# Side-chain swaps in a minibinder against a Cryptococcus Mss4-like protein

Target, an Mss4-like protein from Cryptococcus (possibly one domain of it): MSQPSQQALLAALAAQSSRPRPATVPYAALGPSQLKSEATSGNSRKLHCPRDGCGSVLLQPGVGVWADLQASVLPDDPSSPFPAPAAPHAVWHVASGPFAFDNIGFSRPDASTTLPPHTPSGSAQGADKGKVKWLICADCDLGPLGWTYEGERDAWLAVERVSYGESK

Starting binder, 76 residues: QRERRLEKRYKFFDPNAGPGAVELTVTVGELMELAGSDDDEQLFRAFLAVMREVAAAPPISPDLVERVFARLRALQ

Predicted starting complex, target first:
Amino acid sequence: MSQPSQQALLAALAAQSSRPRPATVPYAALGPSQLKSEATSGNSRKLHCPRDGCGSVLLQPGVGVWADLQASVLPDDPSSPFPAPAAPHAVWHVASGPFAFDNIGFSRPDASTTLPPHTPSGSAQGADKGKVKWLICADCDLGPLGWTYEGERDAWLAVERVSYGESK
Amino acid sequence: QRERRLEKRYKFFDPNAGPGAVELTVTVGELMELAGSDDDEQLFRAFLAVMREVAAAPPISPDLVERVFARLRALQ
């Protein structure tokens, strides 16, 4: 028996792995009117994983709401692929629950515990919610892109740690 | 659209697990089927059960996956 099924399988795998990535634009290339709706503060564009070669869709347009936090929960970790978060820190607040995400990964608390991030003082109404869980891209594991708290519905994505797709 | 919603998927991971670690991924469709409901609050309770099992049982393993699905079935 020839090997056409093996060659067809290998070709299909190669084609799948070389699919075009969605075209996305980094945060730094966009102005505020290109990021959020003035009426709702919702994300006017799809949010994508920012890793080159990935581009997984994280949120559809309109699902997150822009918020400016006095400080970030995200760790200032020198081994991170991301720069230290700024203060104030802009985020997409996702209040509708985890199913609002198209694709997302959630850490175990132990996975993110080399040192707990500083909980911002003064942002602490509800700061005694459970342990922080880190968000990553479900396809390529890039993160932390944002966070949630154990037992809570809300999640937050750093605006500078995602890339942006089509505006409609 | 309801069909696109059903295909959304959520990964639970242990970044300290070595190569070949078992991956736990659930879709919205799987959660609805296991919970017997498409109500967002019931689905959120099912999702919390998944997160609790993952937090309690390092590393992620086939036994964890079986316990998660057993827990979800028990929510009905």
């Amino acid at each position: 028996m020839s090997q056409p099924s093996q060659q067809a399988l290998l070709a299909a795998l190669a084609a799948q792995s070389s699919r075009p990535r969605p075209a996305t634009v980094p945060y730094a290339a966009l102005g505020p009117s290109q990021l959020k709706s003035e009426a709702t503060s919702g994300n006017s564009r799809k949010l994508h994983c920012p890793r080159d070669g990935c581009g997984s869709v994280l949120l559809q347009p309109g699902v997150g709401v822009w918020a400016d936090l006095q400080a970030s929960v995200l760790p200032d970790d020198p081994s991170s692929p991301f720069p230290a978060p700024a203060a104030p820190h802009a985020v997409w607040h996702v209040a509708s629950g985890p199913f609002a995400f198209d694709n997302i990964g959630f850490s175990r608390p132990d996975a993110s515990t080399t040192l707990p991030p500083h909980t911002p003082s003064g942002s602490a109404q509800g700061a005694d919610k459970g342990k922080v869980k880190w968000l990553i891209c479900a396809d390529c594991d890039l993160g932390p892109l944002g966070w949630t708290y154990e037992g809570e519905r809300d999640a937050w994505l750093a605006v500078e740690r995602v890339s942006y797709g089509e505006s409609k | 659209q309801r069909e696109r919603r059903l295909e959304k998927r959520y990964k639970f991971f242990d970044p300290n697990a070595g190569p070949g670690a078992v991956e736990l991924t659930v879709t919205v469709g799987e959660l609805m089927e296991l919970a017997g409901s498409d109500d967002d609050e019931q689905l959120f309770r099912a999702f919390l059960a998944v997160m609790r099992e993952v937090a309690a049982a390092p590393p992620i393993s086939p036994d964890l996956v079986e316990r998660v699905f057993a827990r979800l079935r028990a929510l009905q």

The target site includes a helical stretch at P98–A100, a strand from N103 to S107, and loops carrying D102, R108, D110, D139 and D141. Every structure and outcome described here comes from computation, not experiment.

Each candidate is compared with the parent sequence, the best design so far. The first parent is the starting binder, which the prediction cannot place reliably on the target.

## R4H and R9Y

Swapping R4H in the binder's first helix and R9Y in its first strand is predicted to impair binding. Two positive charges are lost, but neither design docks reliably, so contacts cannot explain the decline.

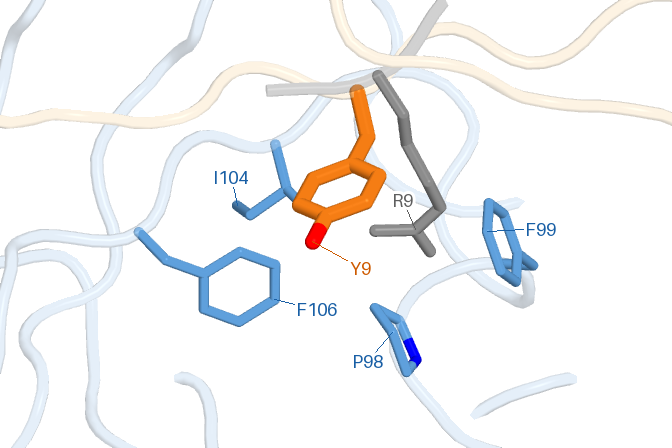
R9Y near target P98, F99, I104 and F106, with the old binder overlaid on the new pose, the old side chain gray, the new one orange and target residues blue. These views use one predicted model apiece and draw its polar contacts as dashes; the description keeps to bonds found in a majority of the models.

## R9E and F13M

With R9E and F13M, predicted affinity falls. The binder strand undergoes a charge reversal and loses an aromatic ring. Its placement remains uncertain, and either swap could be responsible.

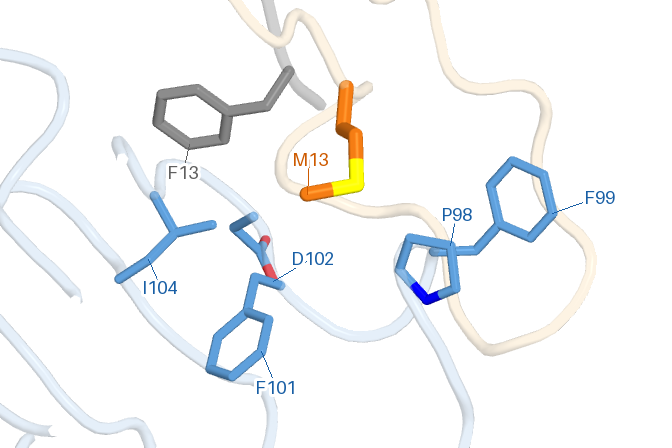
F13M near target F99, F101 and I104, with the old binder overlaid on the new pose.

## R4Y and K8H

The candidate carrying R4Y and K8H ranks about level with the parent sequence. Rings replace basic side chains in the binder's first helix and following loop without establishing a binding mode.

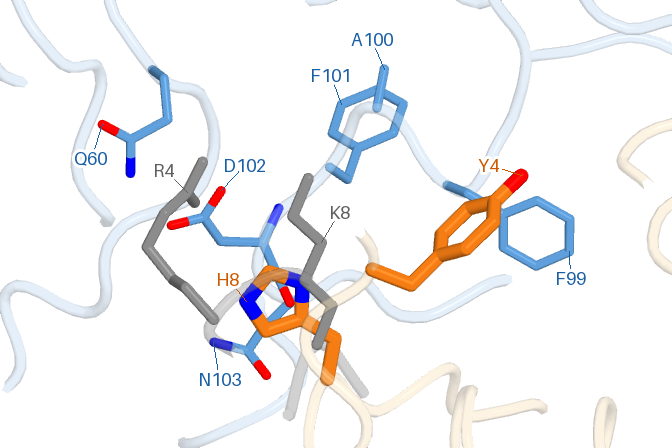
R4Y and K8H with target Q60 and F99–N103.

## F12K and M51I

Together, F12K and M51I are expected to reduce affinity. One puts a charge on the binder strand and the other a branched side chain in its third helix, with no dependable contacts to interpret.

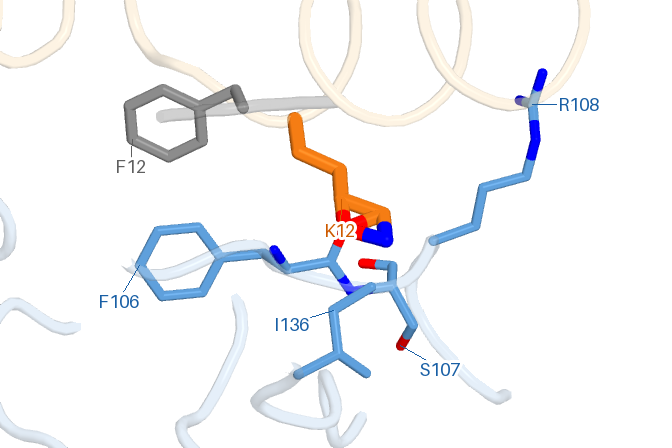
F12K beside target F106, S107, R108 and I136.

## K8M

K8M ranks lower. This binder loop residue keeps a long side chain but loses its charge, and the complex stays unresolved.

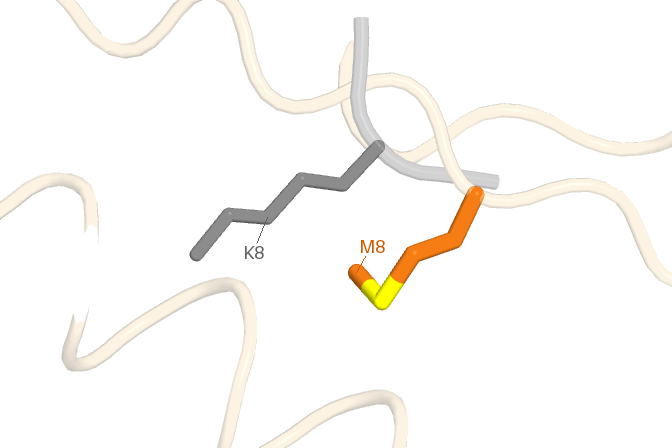
K8M, with the old binder overlaid on the new pose and no target residue close enough to draw.

## Y10S

Predicted affinity drops with Y10S. Serine retains a hydroxyl on the binder strand but removes the ring. The ring may be useful, although no trustworthy pose shows how.

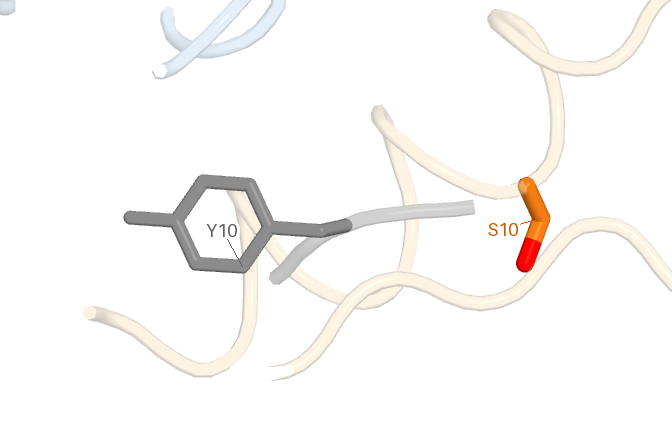
Y10S, with the old binder overlaid on the new pose and no target residue in range.

## K8R and R9V

The pair K8R and R9V is predicted to impair binding. Binder position 8 stays positive while position 9 becomes nonpolar. Docking is still ambiguous, and the starting binder remains the parent.

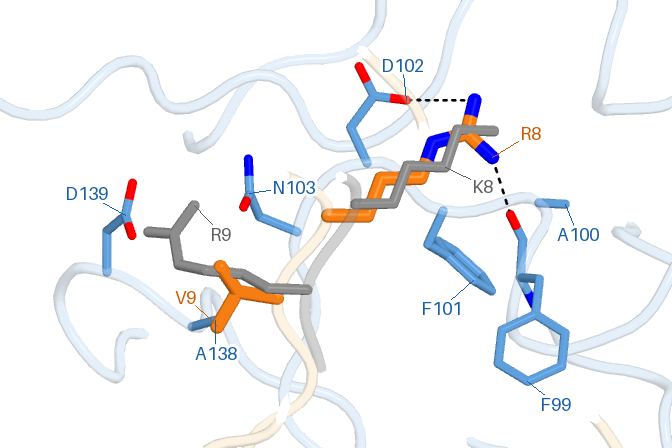
K8R and R9V near target F99–N103, A138 and D139.

## Y10F

Y10F is predicted to improve binding. The complex now has a well-defined arrangement, with binder F10 lying against target P98, F99, I104 and F106. Phenylalanine probably suits this nonpolar patch because it offers a ring, which serine lacks, without burying tyrosine's hydroxyl.

In this pose, binder R9 and K11 pair through backbone hydrogen bonds with target D102, I104 and F106, while their side chains form salt bridges to target D139 and D141, respectively. Y10F enters the parent sequence.

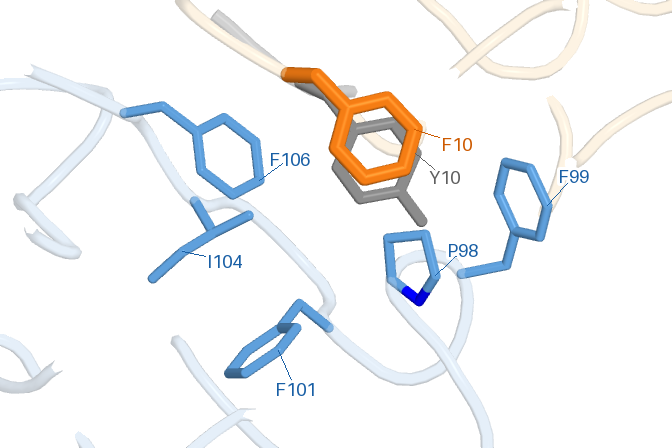
Y10F among target P98, F99, F101, I104 and F106.

## E41M

E41M ranks far lower. In the parent, E41 of the binder's third helix forms a salt bridge with target R153. Methionine cannot supply that charge, which may be why the candidate no longer docks reliably. The swap is discarded.

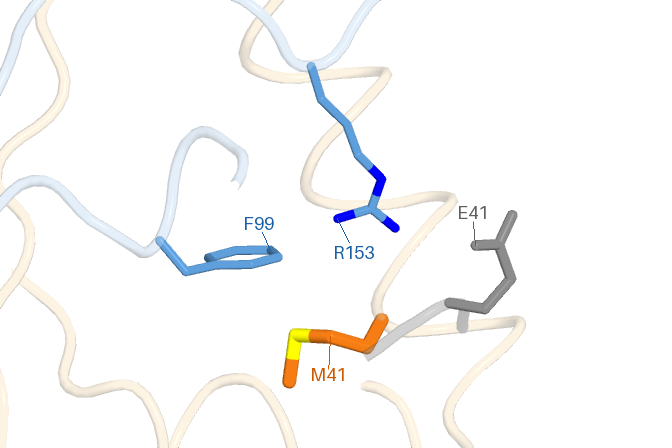
E41M near target F99 and R153, with the candidate overlaid on the parent pose.

## K11D and F44M

Predicted affinity falls sharply with K11D and F44M. Binder K11 bridges to target D141 and hydrogen-bonds to the backbone of target A138, while binder F44 rests on target P98 and R153. After the swaps, no clear pose survives. Aspartate would plausibly repel the acidic loop, but the lost ring could also contribute. Neither swap is kept.

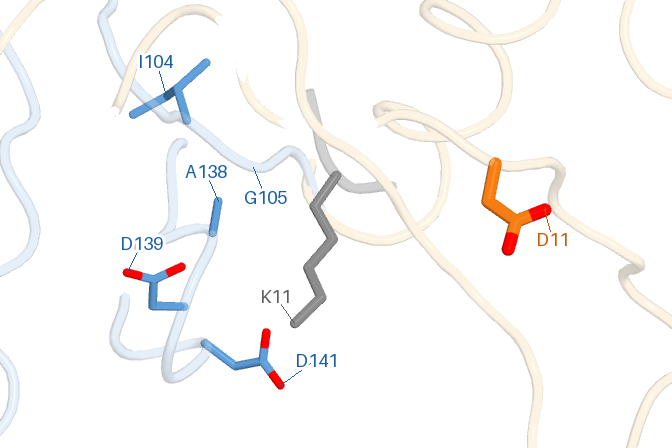
K11D near target A138, D139 and D141, with the candidate overlaid on the parent pose.

## R9K and L43V

R9K with L43V is expected to enhance affinity. Binder K9 preserves arginine's backbone pairing and salt bridge to target D139, trading a hydrogen bond to target N103 for packing against A138. Binder V43, like the leucine it replaces, touches target F99.

Elsewhere, binder F13, P15 and F44 gain contacts with target W134, D110 and F99, respectively, while some others lapse, including that of binder F10 with target F106. The smaller side chains may let the interface settle differently, though their contributions cannot be separated. Both are carried forward.

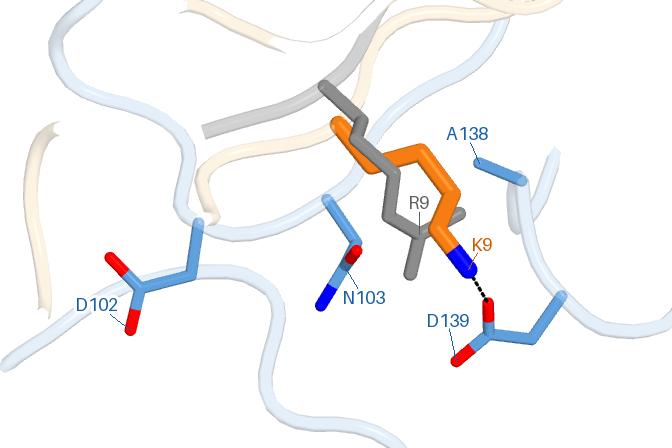
R9K beside target D102, N103, A138 and D139.

## M51E

M51E is predicted to impair binding severely. Binder M51 only grazes target K133, whereas glutamate packs against it and forms a salt bridge. A bridge also appears between binder E41 and target R153, but binder K9, F13 and P15 lose packing against target A138, W134 and R108, respectively. The new charge pairs apparently fail to repay the shifted packing or the cost of partly burying a carboxylate. The parent keeps methionine.

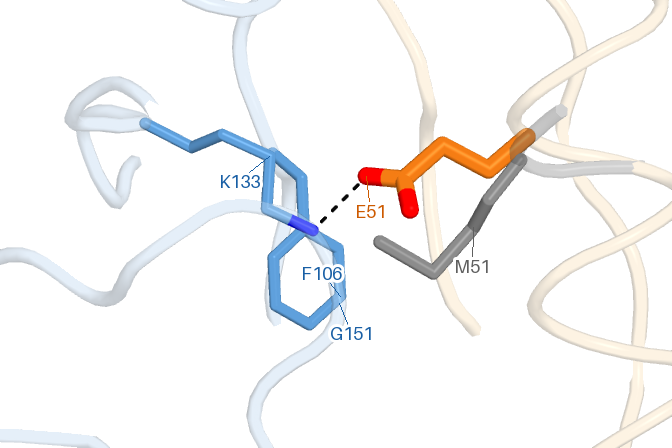
M51E with target F106, K133 and G151.

## E3R and P59K

The candidate with E3R and P59K ranks higher. Position 3, in the binder's first helix, makes no persistent target contact before or after. In a binder loop, K59 brushes target R108, where proline had no lasting contact. These contacts do not explain the gain, although added positive charge might complement the site's aspartates. Both swaps join the parent sequence.

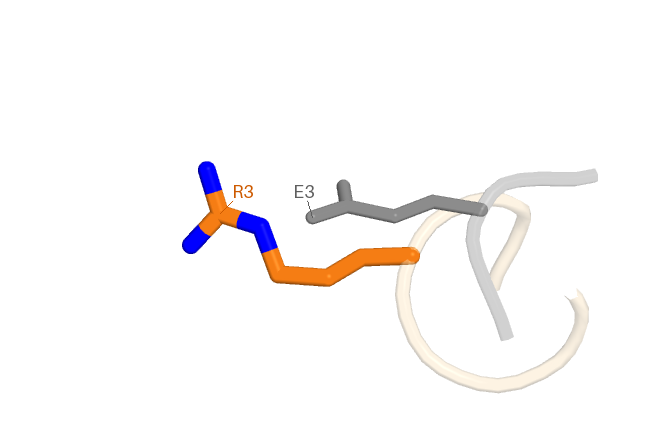
E3R, with no target residue near enough to draw.

## K8W and V43W

K8W and V43W are expected to reduce affinity greatly. Binder K8 hydrogen-bonds to the backbone of target F99 and lies against D102, while binder V43 lightly touches that same F99. With two tryptophans, the defined pose disappears. Crowding or loss of the lysine's hydrogen bond could account for this, and the pair is dropped.

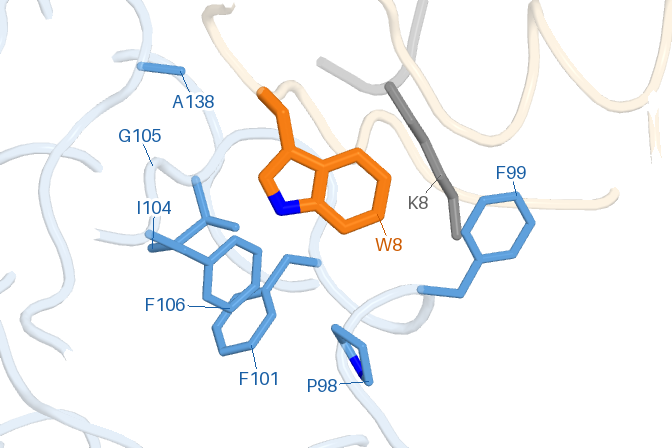
K8W near target P98, F99, F101 and I104, with the candidate overlaid on the parent pose.

## M51E and I60A

Combining M51E with I60A makes predicted affinity fall steeply. Binder M51, which now packs against target P98, again gives way to a glutamate bridging to target K133. Alanine at binder position 60 loses isoleucine's contact with target R108, and binder P15 loses R108 and D110, although F10 gains packing. Since M51E alone was very costly in an earlier parent, the share due to I60A is uncertain. Neither is retained.

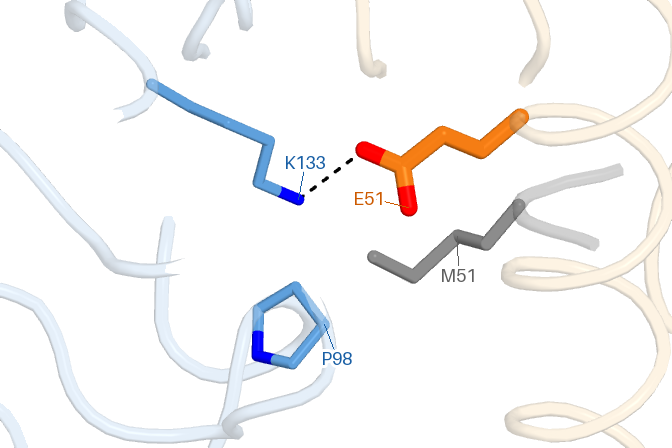
M51E with target P98 and K133.

## V68I

V68I leaves predicted affinity essentially unchanged. This position in the binder's fourth helix has no lasting target contact with either side chain. Binder L31 and V43 gain packing against target F99 without evident benefit, so the parent stands.

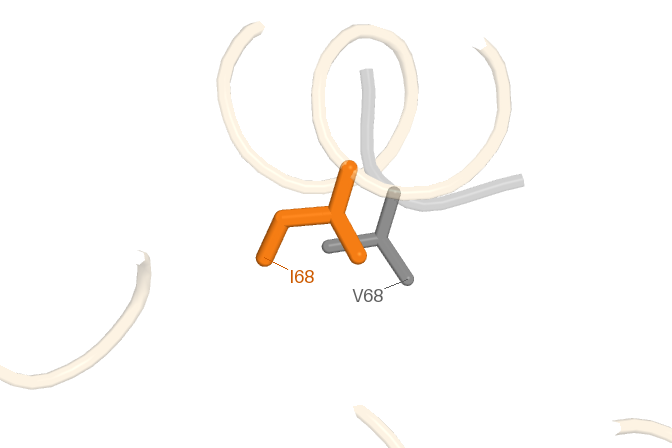
V68I, with no target residue close enough to draw.

## F10Y and F12Y

F10Y together with F12Y ranks much lower. Binder F10 sits against target F99, F101 and I104, and binder F12 against target F106. Adding a hydroxyl to each ring leaves the complex without a reliable pose. This agrees with the earlier preference for phenylalanine at position 10, but does not isolate the effect of F12Y. Both swaps are rejected.

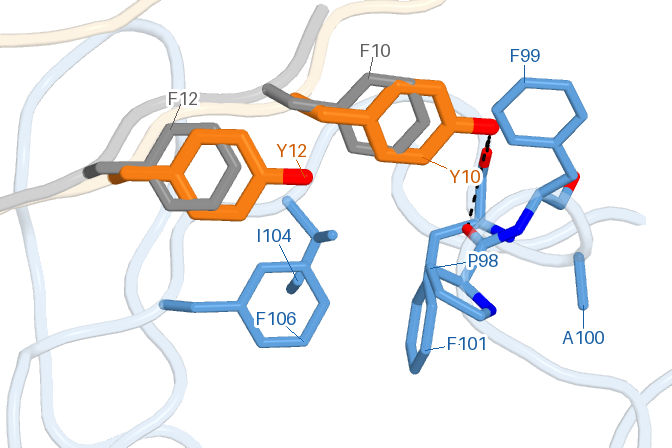
F10Y and F12Y near target P98–F101, I104 and F106.

## The resulting design

The best design carries E3R, R9K, Y10F, L43V and P59K. It ranks far above the starting binder, and its interface is predicted with confidence.

Final sequence: QRRRRLEKKFKFFDPNAGPGAVELTVTVGELMELAGSDDDEQVFRAFLAVMREVAAAPKISPDLVERVFARLRALQ

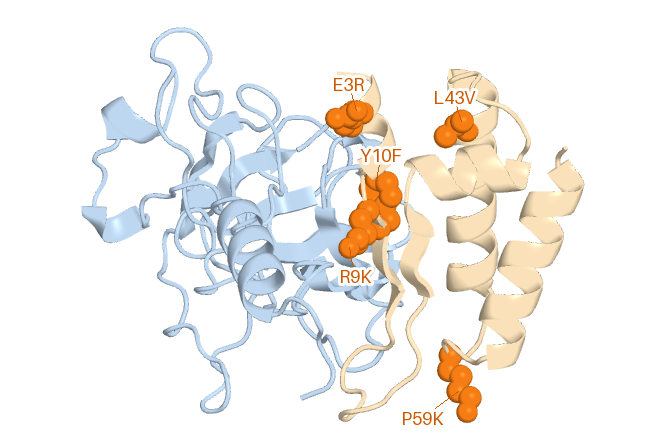
The final complex, with the target pale blue, the binder pale orange and side chains that differ from the start as orange spheres.

## What the target asks of a binder

The predictions favor a binder strand, positions 9–13, that pairs its backbone with the target's D102–R108 segment. Lysines at binder 9 and 11 complement target D139 and D141. Phenylalanine at binder 10, the only swap that is beneficial in isolation, covers target F99, F101 and I104. Binder F12 meets target F106, and binder F13 reaches target W134 and I136.

Around this strand, the modelled interface uses nonpolar binder residues V28, F44, F47 and M51 to cover target P98 and F99. Binder K8 hydrogen-bonds to the target backbone. Target R108 is held by a salt bridge from binder D14, packing from P15, V54 and I60, and hydrogen bonds to the binder backbone.

The predictions disfavor tyrosine or serine at binder 10, methionine at 8 or 41, and glutamate at 51, even though it forms a salt bridge. Evidence from paired swaps also cautions against acidic residues at binder 9 or 11 and tryptophans at 8 and 43.